Tuning a minibinder against a bacterial DUF1801 protein

The surface covered by the binder was a patch of strands and loops, bordered by a helix, on a bacterial DUF1801 domain-containing protein. It offered tyrosine rings to lean against, exposed backbone for hydrogen bonds and some positively charged side chains. None of these binders was made or assayed, so every structure and outcome here is a computed prediction.

The target sequence: MRSEKSRAPEVDAYIAAFPPEVRARLSVVRDLIRSLVPEATEVISYGIPTFDLHGHLVHFAGYARHIGFYPTSSGIEHFRDRLTGYKSARGSVQFSHDEPLPVDLIREIVLFRKTENQDKSSQKQSHSAPQR

The starting binder, 94 residues long: QNPFSLFSIEDLFLFYKIAGPEDAMYLLENQEKKAKKQGDPEAAKIFRKAYDVFKEAEKREFKSEEEREDYLKKNLKKLQRLMKKAEKKAKKKR

Co-folded model of the target and the binder:
Amino acid sequence: MRSEKSRAPEVDAYIAAFPPEVRARLSVVRDLIRSLVPEATEVISYGIPTFDLHGHLVHFAGYARHIGFYPTSSGIEHFRDRLTGYKSARGSVQFSHDEPLPVDLIREIVLFRKTENQDKSSQKQSHSAPQR
Amino acid sequence: QNPFSLFSIEDLFLFYKIAGPEDAMYLLENQEKKAKKQGDPEAAKIFRKAYDVFKEAEKREFKSEEEREDYLKKNLKKLQRLMKKAEKKAKKKR
């Protein structure tokens, strides 16, 4: 059953502002996440596309030479061995426009983050503040 | 909602902590371009000034990352006051 949340017009507008080739890559990332987490809400946070599921799930952004992918520090830490070929920081990884998007890796990271947020939602008393 | 009020200075600092200085600076370049396209040169100036704050923080030698973060917080707060002044001025011109 696909209980598909509506596409957020502000995310549509964000993507539409890029050149066609970047737009296509951003759409691949967006559509992949929507298929994996159809119940997640799309919003703009930090000025970039964000999916929320019991707090921020992932963010992503288009830049001139790469896509920035922001699955939070836990998403980066858990997959660090698989990210050594990419430029990364504490909560971010860059996917160059000159290389194919690593769709399988993105899928795995998103599913990990989905499970992580669902588990935190199941705990009665989470004292950790949302990432904001 | 006004484009240059999409996120706060606190959110910008939090994004820097998540994404690192490089993507924070790329984000600010995108916001500057967007502001220019939308005919808002005052917002574009603020985004460029924020970009310069991060650029300077990357050039400077600090005793610790804590000191770098304190430098960033102080200088971004100064920009927040300039943003408020620019918003007042823009409203009077409209």
């Amino acid at each position: 059953m696909r209980s598909e949340k509506s596409r957020a017009p502000e995310v549509d507008a964000y993507i539409a502002a890029f050149p066609p080739e970047v737009r296509a890559r951003l759409s691949v990332v967006r559509d992949l996440i929507r298929s994996l987490v159809p119940e997640a809400t799309e919003v703009i946070s930090y000025g970039i596309p964000t999916f929320d599921l019991h707090g921020h799930l992932v963010h992503f952004a288009g830049y001139a030479r790469h896509i920035g992918f922001y699955p939070t520090s836990s998403g980066i830490e858990h997959f660090r061995d698989r990210l050594t070929g990419y430029k990364s920081a504490r909560g971010s990884v860059q996917f160059s426009h000159d290389e194919p998007l690593p769709v399988d890796l993105i899928r795995e990271i998103v599913l990990f983050r989905k499970t992580e947020n669902q588990d935190k939602s199941s705990q009665k008393q989470s004292h950790s503040a949302p990432q904001r | 909602q006004n484009p240059f009020s999409l996120f706060s200075i606190e959110d910008l600092f939090l994004f820097y902590k998540i994404a690192g200085p490089e993507d924070a600076m790329y984000l600010l370049e995108n916001q500057e371009k967007k502001a220019k396209k939308q005919g808002d040169p005052e917002a574009a100036k603020i985004f460029r000034k924020a970009y310069d704050v991060f650029k300077e923080a990357e050039k400077r030698e600090f005793k610790s990352e804590e000191e770098r973060e304190d430098y960033l917080k102080k200088n971004l707060k100064k920009l927040q006051r300039l943003m408020k002044k620019a918003e007042k001025k823009a409203k009077k011109k409209r």

At the start, the binder's first helix laid F15 and I18 against the target's Y46 and Y70, while its second helix supplied mostly polar contacts. Each round mutated the best binder so far, called the template, and was compared with it.

Round 1 combined I18R and L27N, and ranked far lower. No reliable pose emerged. I18 had rested on the target's Y46, Y70 and G91, and L27 had grazed its Y46, I48 and Y63. Charged and polar replacements may have suited these largely nonpolar surroundings poorly, though their effects could not be separated.

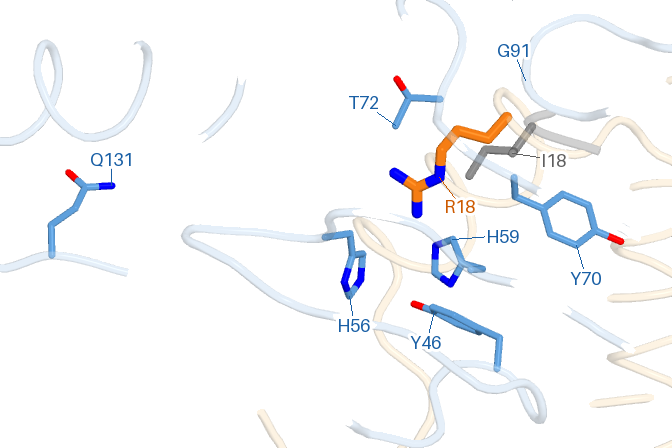
I18R near target Y46, Y70 and G91, with the old side chain in gray, the new one in orange and target residues in blue. Here and below, any dashes link polar atoms that lie close in one sampled model; some don't hold up in repeat predictions, and the text doesn't count them.

In round 2, E22M with L27W was predicted to diminish binding sharply. Methionine gave up the salt bridge to target K87 and the hydrogen bond to target Q94. Tryptophan lay against the target's Y46 and G47 and hydrogen-bonded to the Y46 backbone, but added contact did not make a better design.

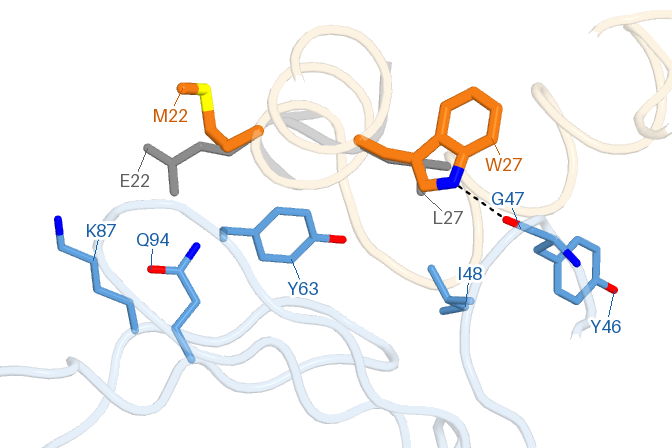
L27W and E22M with target Y46, G47, K87 and Q94.

L27I, alone in round 3, underperformed badly in silico and left the pose uncertain. Leucine had only brushed the target, so contacts explained little. Isoleucine branches closer to the backbone, which may have disturbed the second helix or its fit.

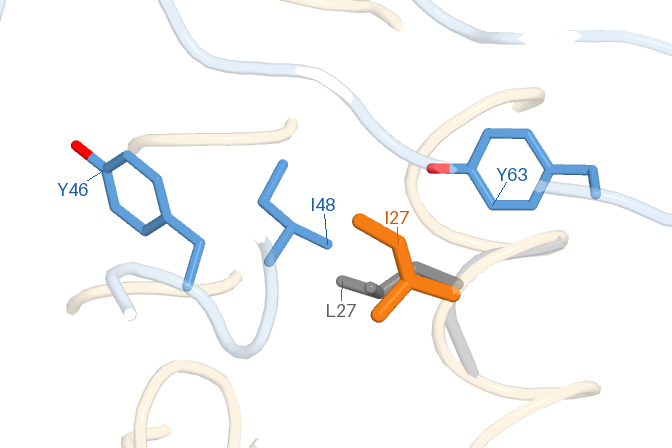
L27I, overlaid on the earlier design's pose, near target Y46, I48 and Y63.

Round 4 tried Y26D, which ranked higher. Tyrosine had leaned on the target's Y63 and H66, whereas the much smaller aspartate touched only Y63. Perhaps the ring had been crowding this spot, or a negative charge suited it. Y26D entered the template.

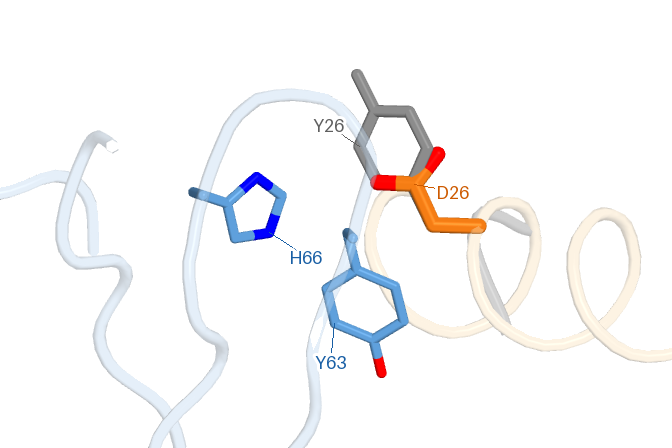
Y26D beside target Y63 and H66.

The round 5 set of G20S, N30I and K37R was computed to be strongly unfavorable. Isoleucine could not keep the asparagine's hydrogen bond to the backbone of target G62, and binder A19 lost its bond to target S92. Serine made only glancing contact, and neither residue at position 37 engaged the target steadily.

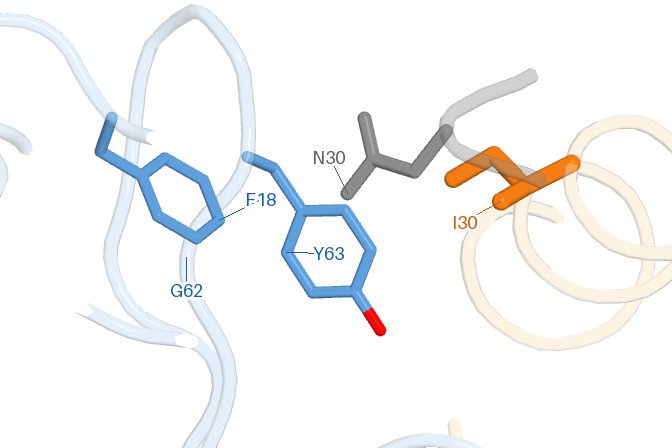
N30I near target F18, G62 and Y63.

Round 6 swapped two acids for amides, E22Q and D26N, and ranked lower. Q22 lost the links to target K87 and Q94, and binder D23 also let go of Q94. N26 still touched target Y63. Since shapes barely changed, the loss of negative charge was a plausible cause.

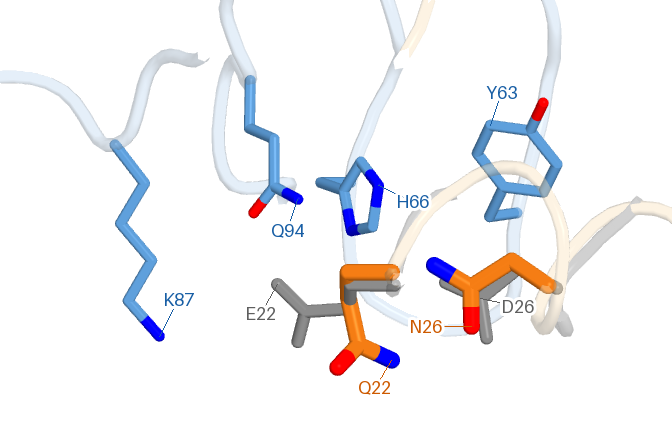
D26N and E22Q with target Y63, H66, K87 and Q94.

F7V, P21L and K34L together outperformed the template in silico in round 7. The pose shifted. V7 stayed on target Y46, L21 remained out of steady contact, and L34 reached target Y14, which lysine had not held. Binder F4 settled onto the target helix at E10, A13 and Y14, while binder A19 and E22 lost hydrogen bonds. The new nonpolar contacts may have outweighed those losses. All three mutations were kept, with no way to divide the credit.

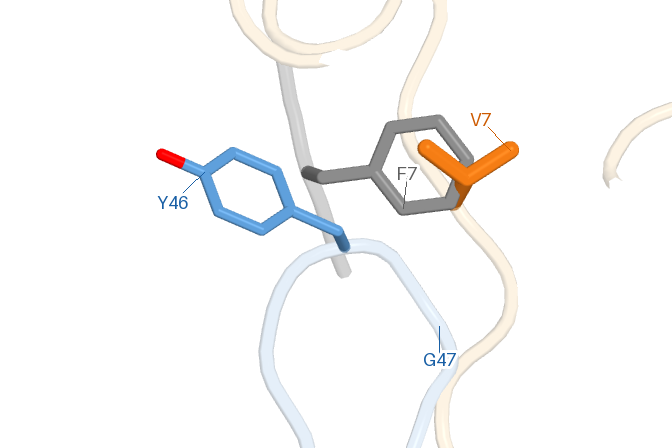
F7V near target Y46 and G47, with the old binder overlaid on the new pose.

Round 8 brought Q1S, L14E and N30I, a combination predicted to diminish binding. Position 1 stayed clear of the target, and E14 met target Y46 as leucine had, but now carrying a charge. I30 kept contact with target F18 and Y63 without the G62 hydrogen bond. Next door, binder Q31 lost its bond to the backbone of target G47.

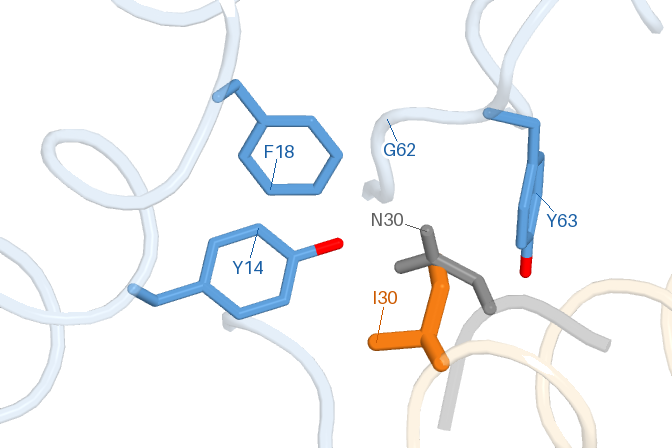
N30I among target Y14, F18, G62 and Y63.

N30I by itself, in round 9, ranked lower. The bond to target G62 vanished, as did the contact with target F18 and binder Q31's bond to target G47. On this template, asparagine's ability both to pack and to hydrogen-bond appeared useful.

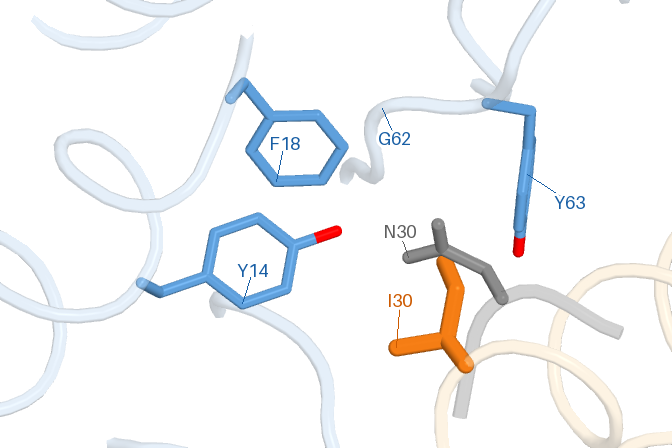
N30I with target Y14, F18, G62 and Y63.

Round 10 paired F15Y with K37L and was computed to be highly unfavorable. The tyrosine hydrogen-bonded to target Y63 but left target Y70, and the pose moved. Leucine could not replace the bond that K37 had by then formed with the backbone of target A17. Either change could have been costly.

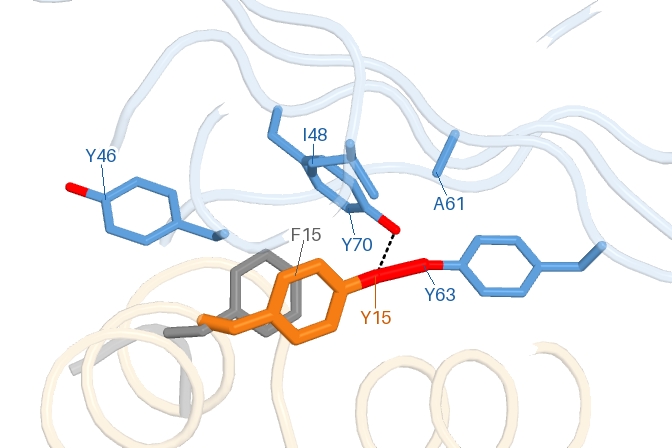
F15Y among target Y46, I48, Y63 and Y70.

With S5T, L27F and K37N, round 11 ranked far below the template. T5 lost serine's faint contacts, F27 pressed against target G47 and I48, and the shorter N37 no longer bonded to target A17. As with tryptophan, a ring at position 27 added contact within a poorer design.

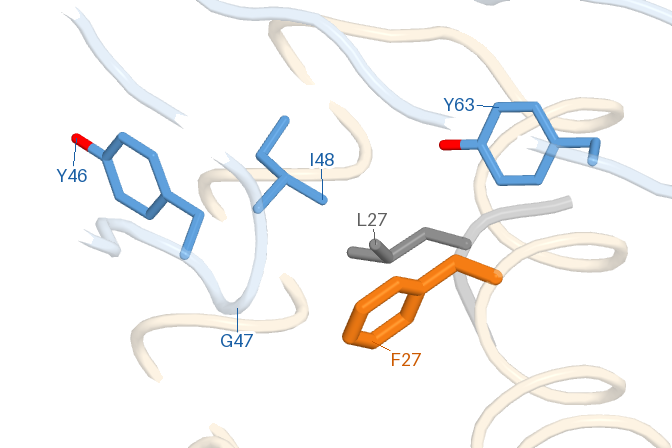
L27F near target Y46, G47, I48 and Y63.

E65L, in round 12, left the ranking essentially unchanged. Neither side chain at this site in the binder's fourth helix held the target, and the mutation was not kept.

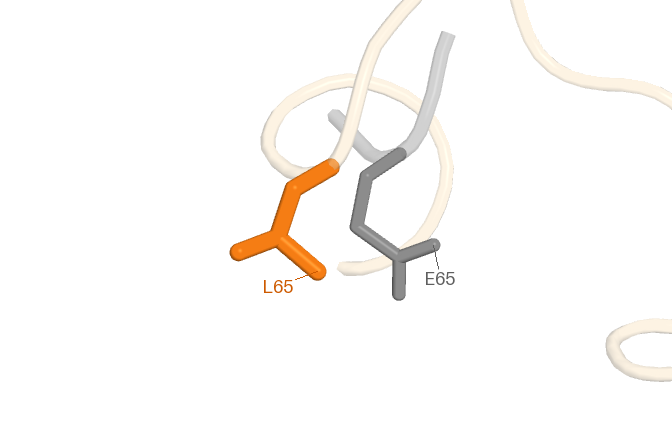
E65L, with no target residue close enough to show.

Round 13 tested K17Y and E22Y, which performed about the same as the template in silico. Position 17 bonded to target R90 through its own backbone, so the new side chain left that link intact. Y22 lost the salt bridge to target K87, suggesting it was dispensable here unless Y17 compensated. The template stayed as it was.

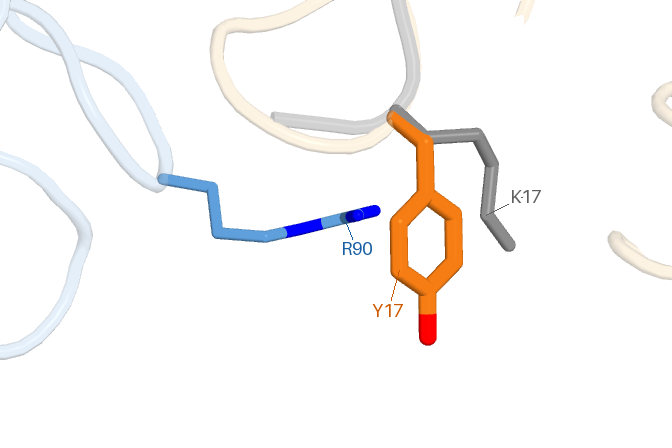
K17Y beside target R90.

G20S, Q31M and L82E were predicted to diminish binding greatly in round 14. Methionine replaced a hydrogen bond to target G47 with simple packing, and binder F4 slipped off target E10, A13 and Y14. S20 only skimmed target A89. E82 made no steady contact, though a charge in place of leucine might have unsettled the binder's fold.

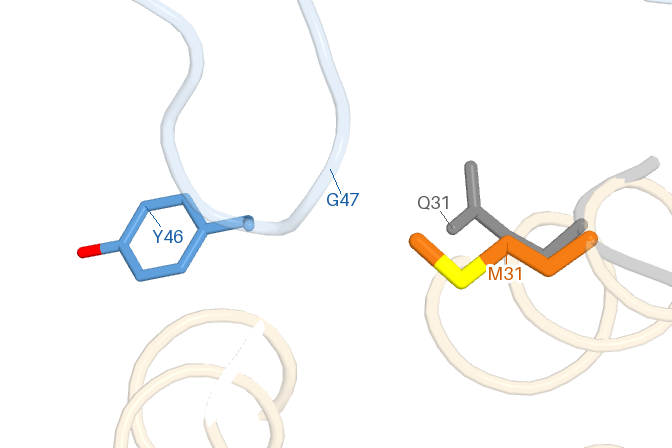
Q31M next to target Y46 and G47.

Round 15 introduced Y16Q, A19Q and L34Q, and ranked much lower. Q16 lost a light touch on target R90, Q19 stayed on target Y70, and Q34 gave up target Y14. Binder F15 and I18 lost packing too. Polar glutamine was probably a poor substitute for leucine against an aromatic ring, but that change was not isolated.

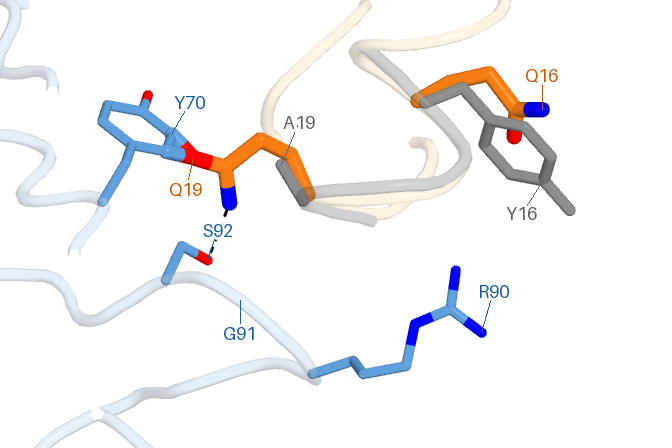
A19Q and Y16Q near target Y70, R90, G91 and S92.

In round 16, F15M plus Y16E underperformed by a wide margin in silico. Methionine kept target Y46 and I48 but missed Y70, just as tyrosine had, and E16 made no steady contact. Phenylalanine may have been the best shape for spanning both target tyrosines.

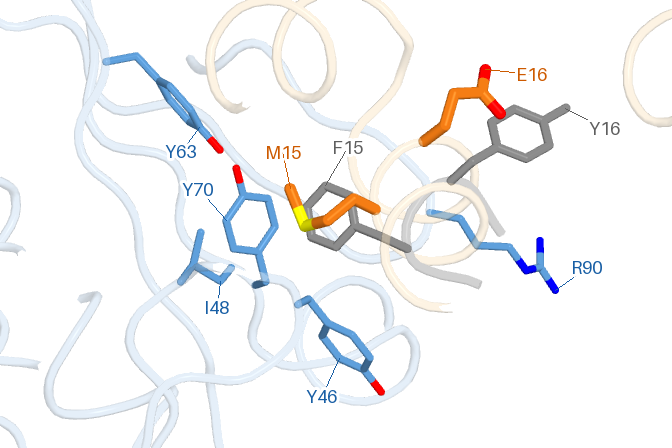
F15M and Y16E with target Y46, I48, Y63, Y70 and R90.

The lone mutation of round 17, E61G, was computed to be unfavorable. This binder loop position held no target residue before or after, yet binder N30 lost its packing on target F18 and Y63. Glycine's flexibility may have acted through the fold, but the contacts did not establish a cause.

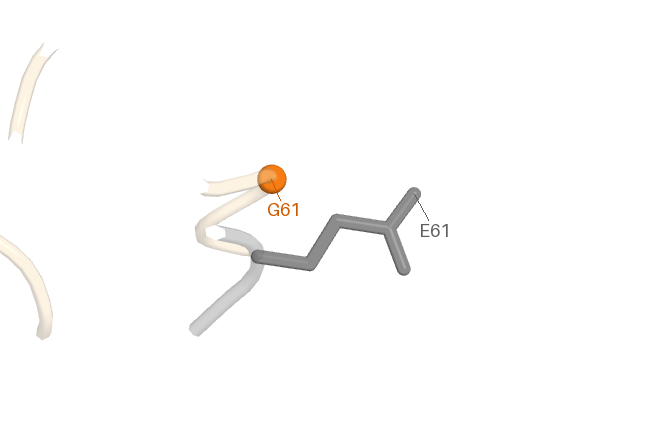
E61G, with no target residue near enough to be drawn.

Round 18 joined I18M to N30I and was predicted to boost binding. In the template, I18 had packed only on target Y46. The longer, flexible methionine also reached target Y70 and G91, and kept the backbone bond to G91. I30 lay on target F18 and Y63, without the G62 bond. Because N30I alone had ranked lower, the gain probably came from methionine or from the pairing. Both mutations entered the template.

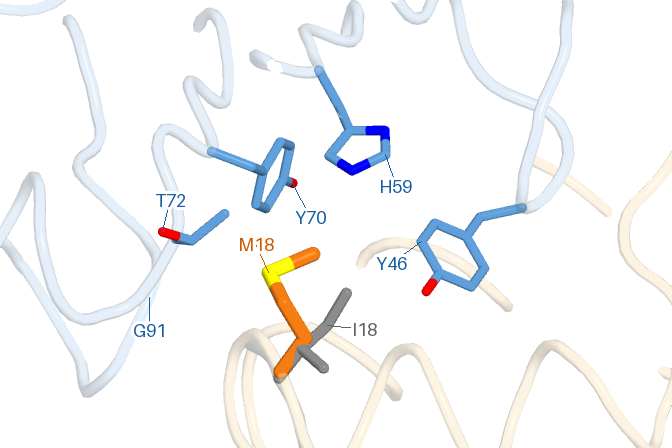
I18M among target Y46, H59, Y70, T72 and G91.

D11K, L14E and Q31M ranked far lower in round 19. K11 and E14 both touched target Y46, but M31 lost the hydrogen bond to target G47, and binder F4 withdrew from target E10 and A13. That echoed the earlier Q31M design, although other mutations accompanied it both times.

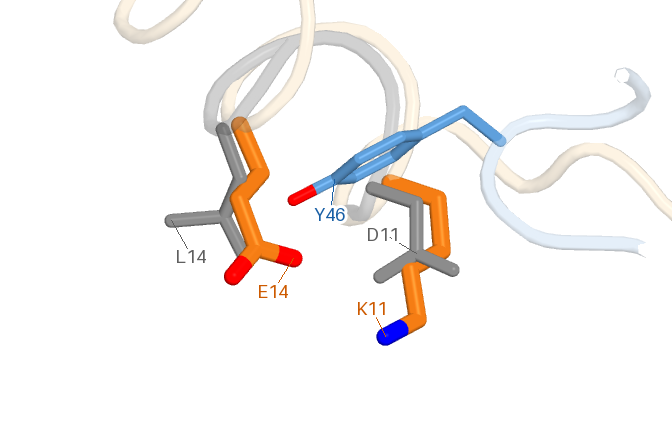
D11K and L14E beside target Y46.

The best design overall was the one from round 18, carrying F7V, I18M, P21L, Y26D, N30I and K34L. It ranked far higher than the start, with a confidently predicted interface.

Its sequence: QNPFSLVSIEDLFLFYKMAGLEDAMDLLEIQEKLAKKQGDPEAAKIFRKAYDVFKEAEKREFKSEEEREDYLKKNLKKLQRLMKKAEKKAKKKR

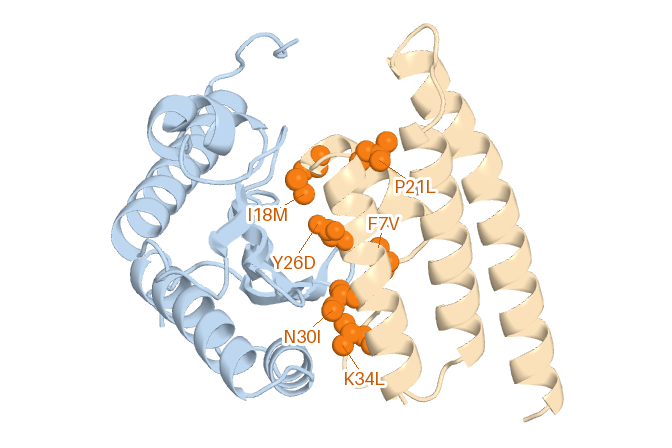
The whole final complex, with the target in pale blue, the binder in pale orange and side chains changed from the start as orange spheres.

The predictions favored nonpolar cover for the target's Y46 and Y70, with phenylalanine at binder position 15 and methionine at 18, flanked by V7, D11 and A19. Backbone hydrogen bonds tied binder residues 18 and 19 to the target's R90–G91 loop. Around the target's Y14 and F18, the best design used hydrophobic F4, L34 and I30, although I30 appeared in a higher-ranked design only alongside M18.

Among polar binder residues, the predictions favored aspartate over tyrosine at 26, beside target Y63, and designs that kept Q31 and K37 to bond with the backbone of target G47 and A17. Binder D23 lay on target Y70 and bonded to target S92, while E22's salt bridge to target K87 seemed negotiable. The clearest things to avoid were replacing binder L27, despite its slight contact, and putting glycine at binder position 61. More tentatively, since these changes came with others, the predictions argued against replacing F15, charging position 18 or making position 34 polar.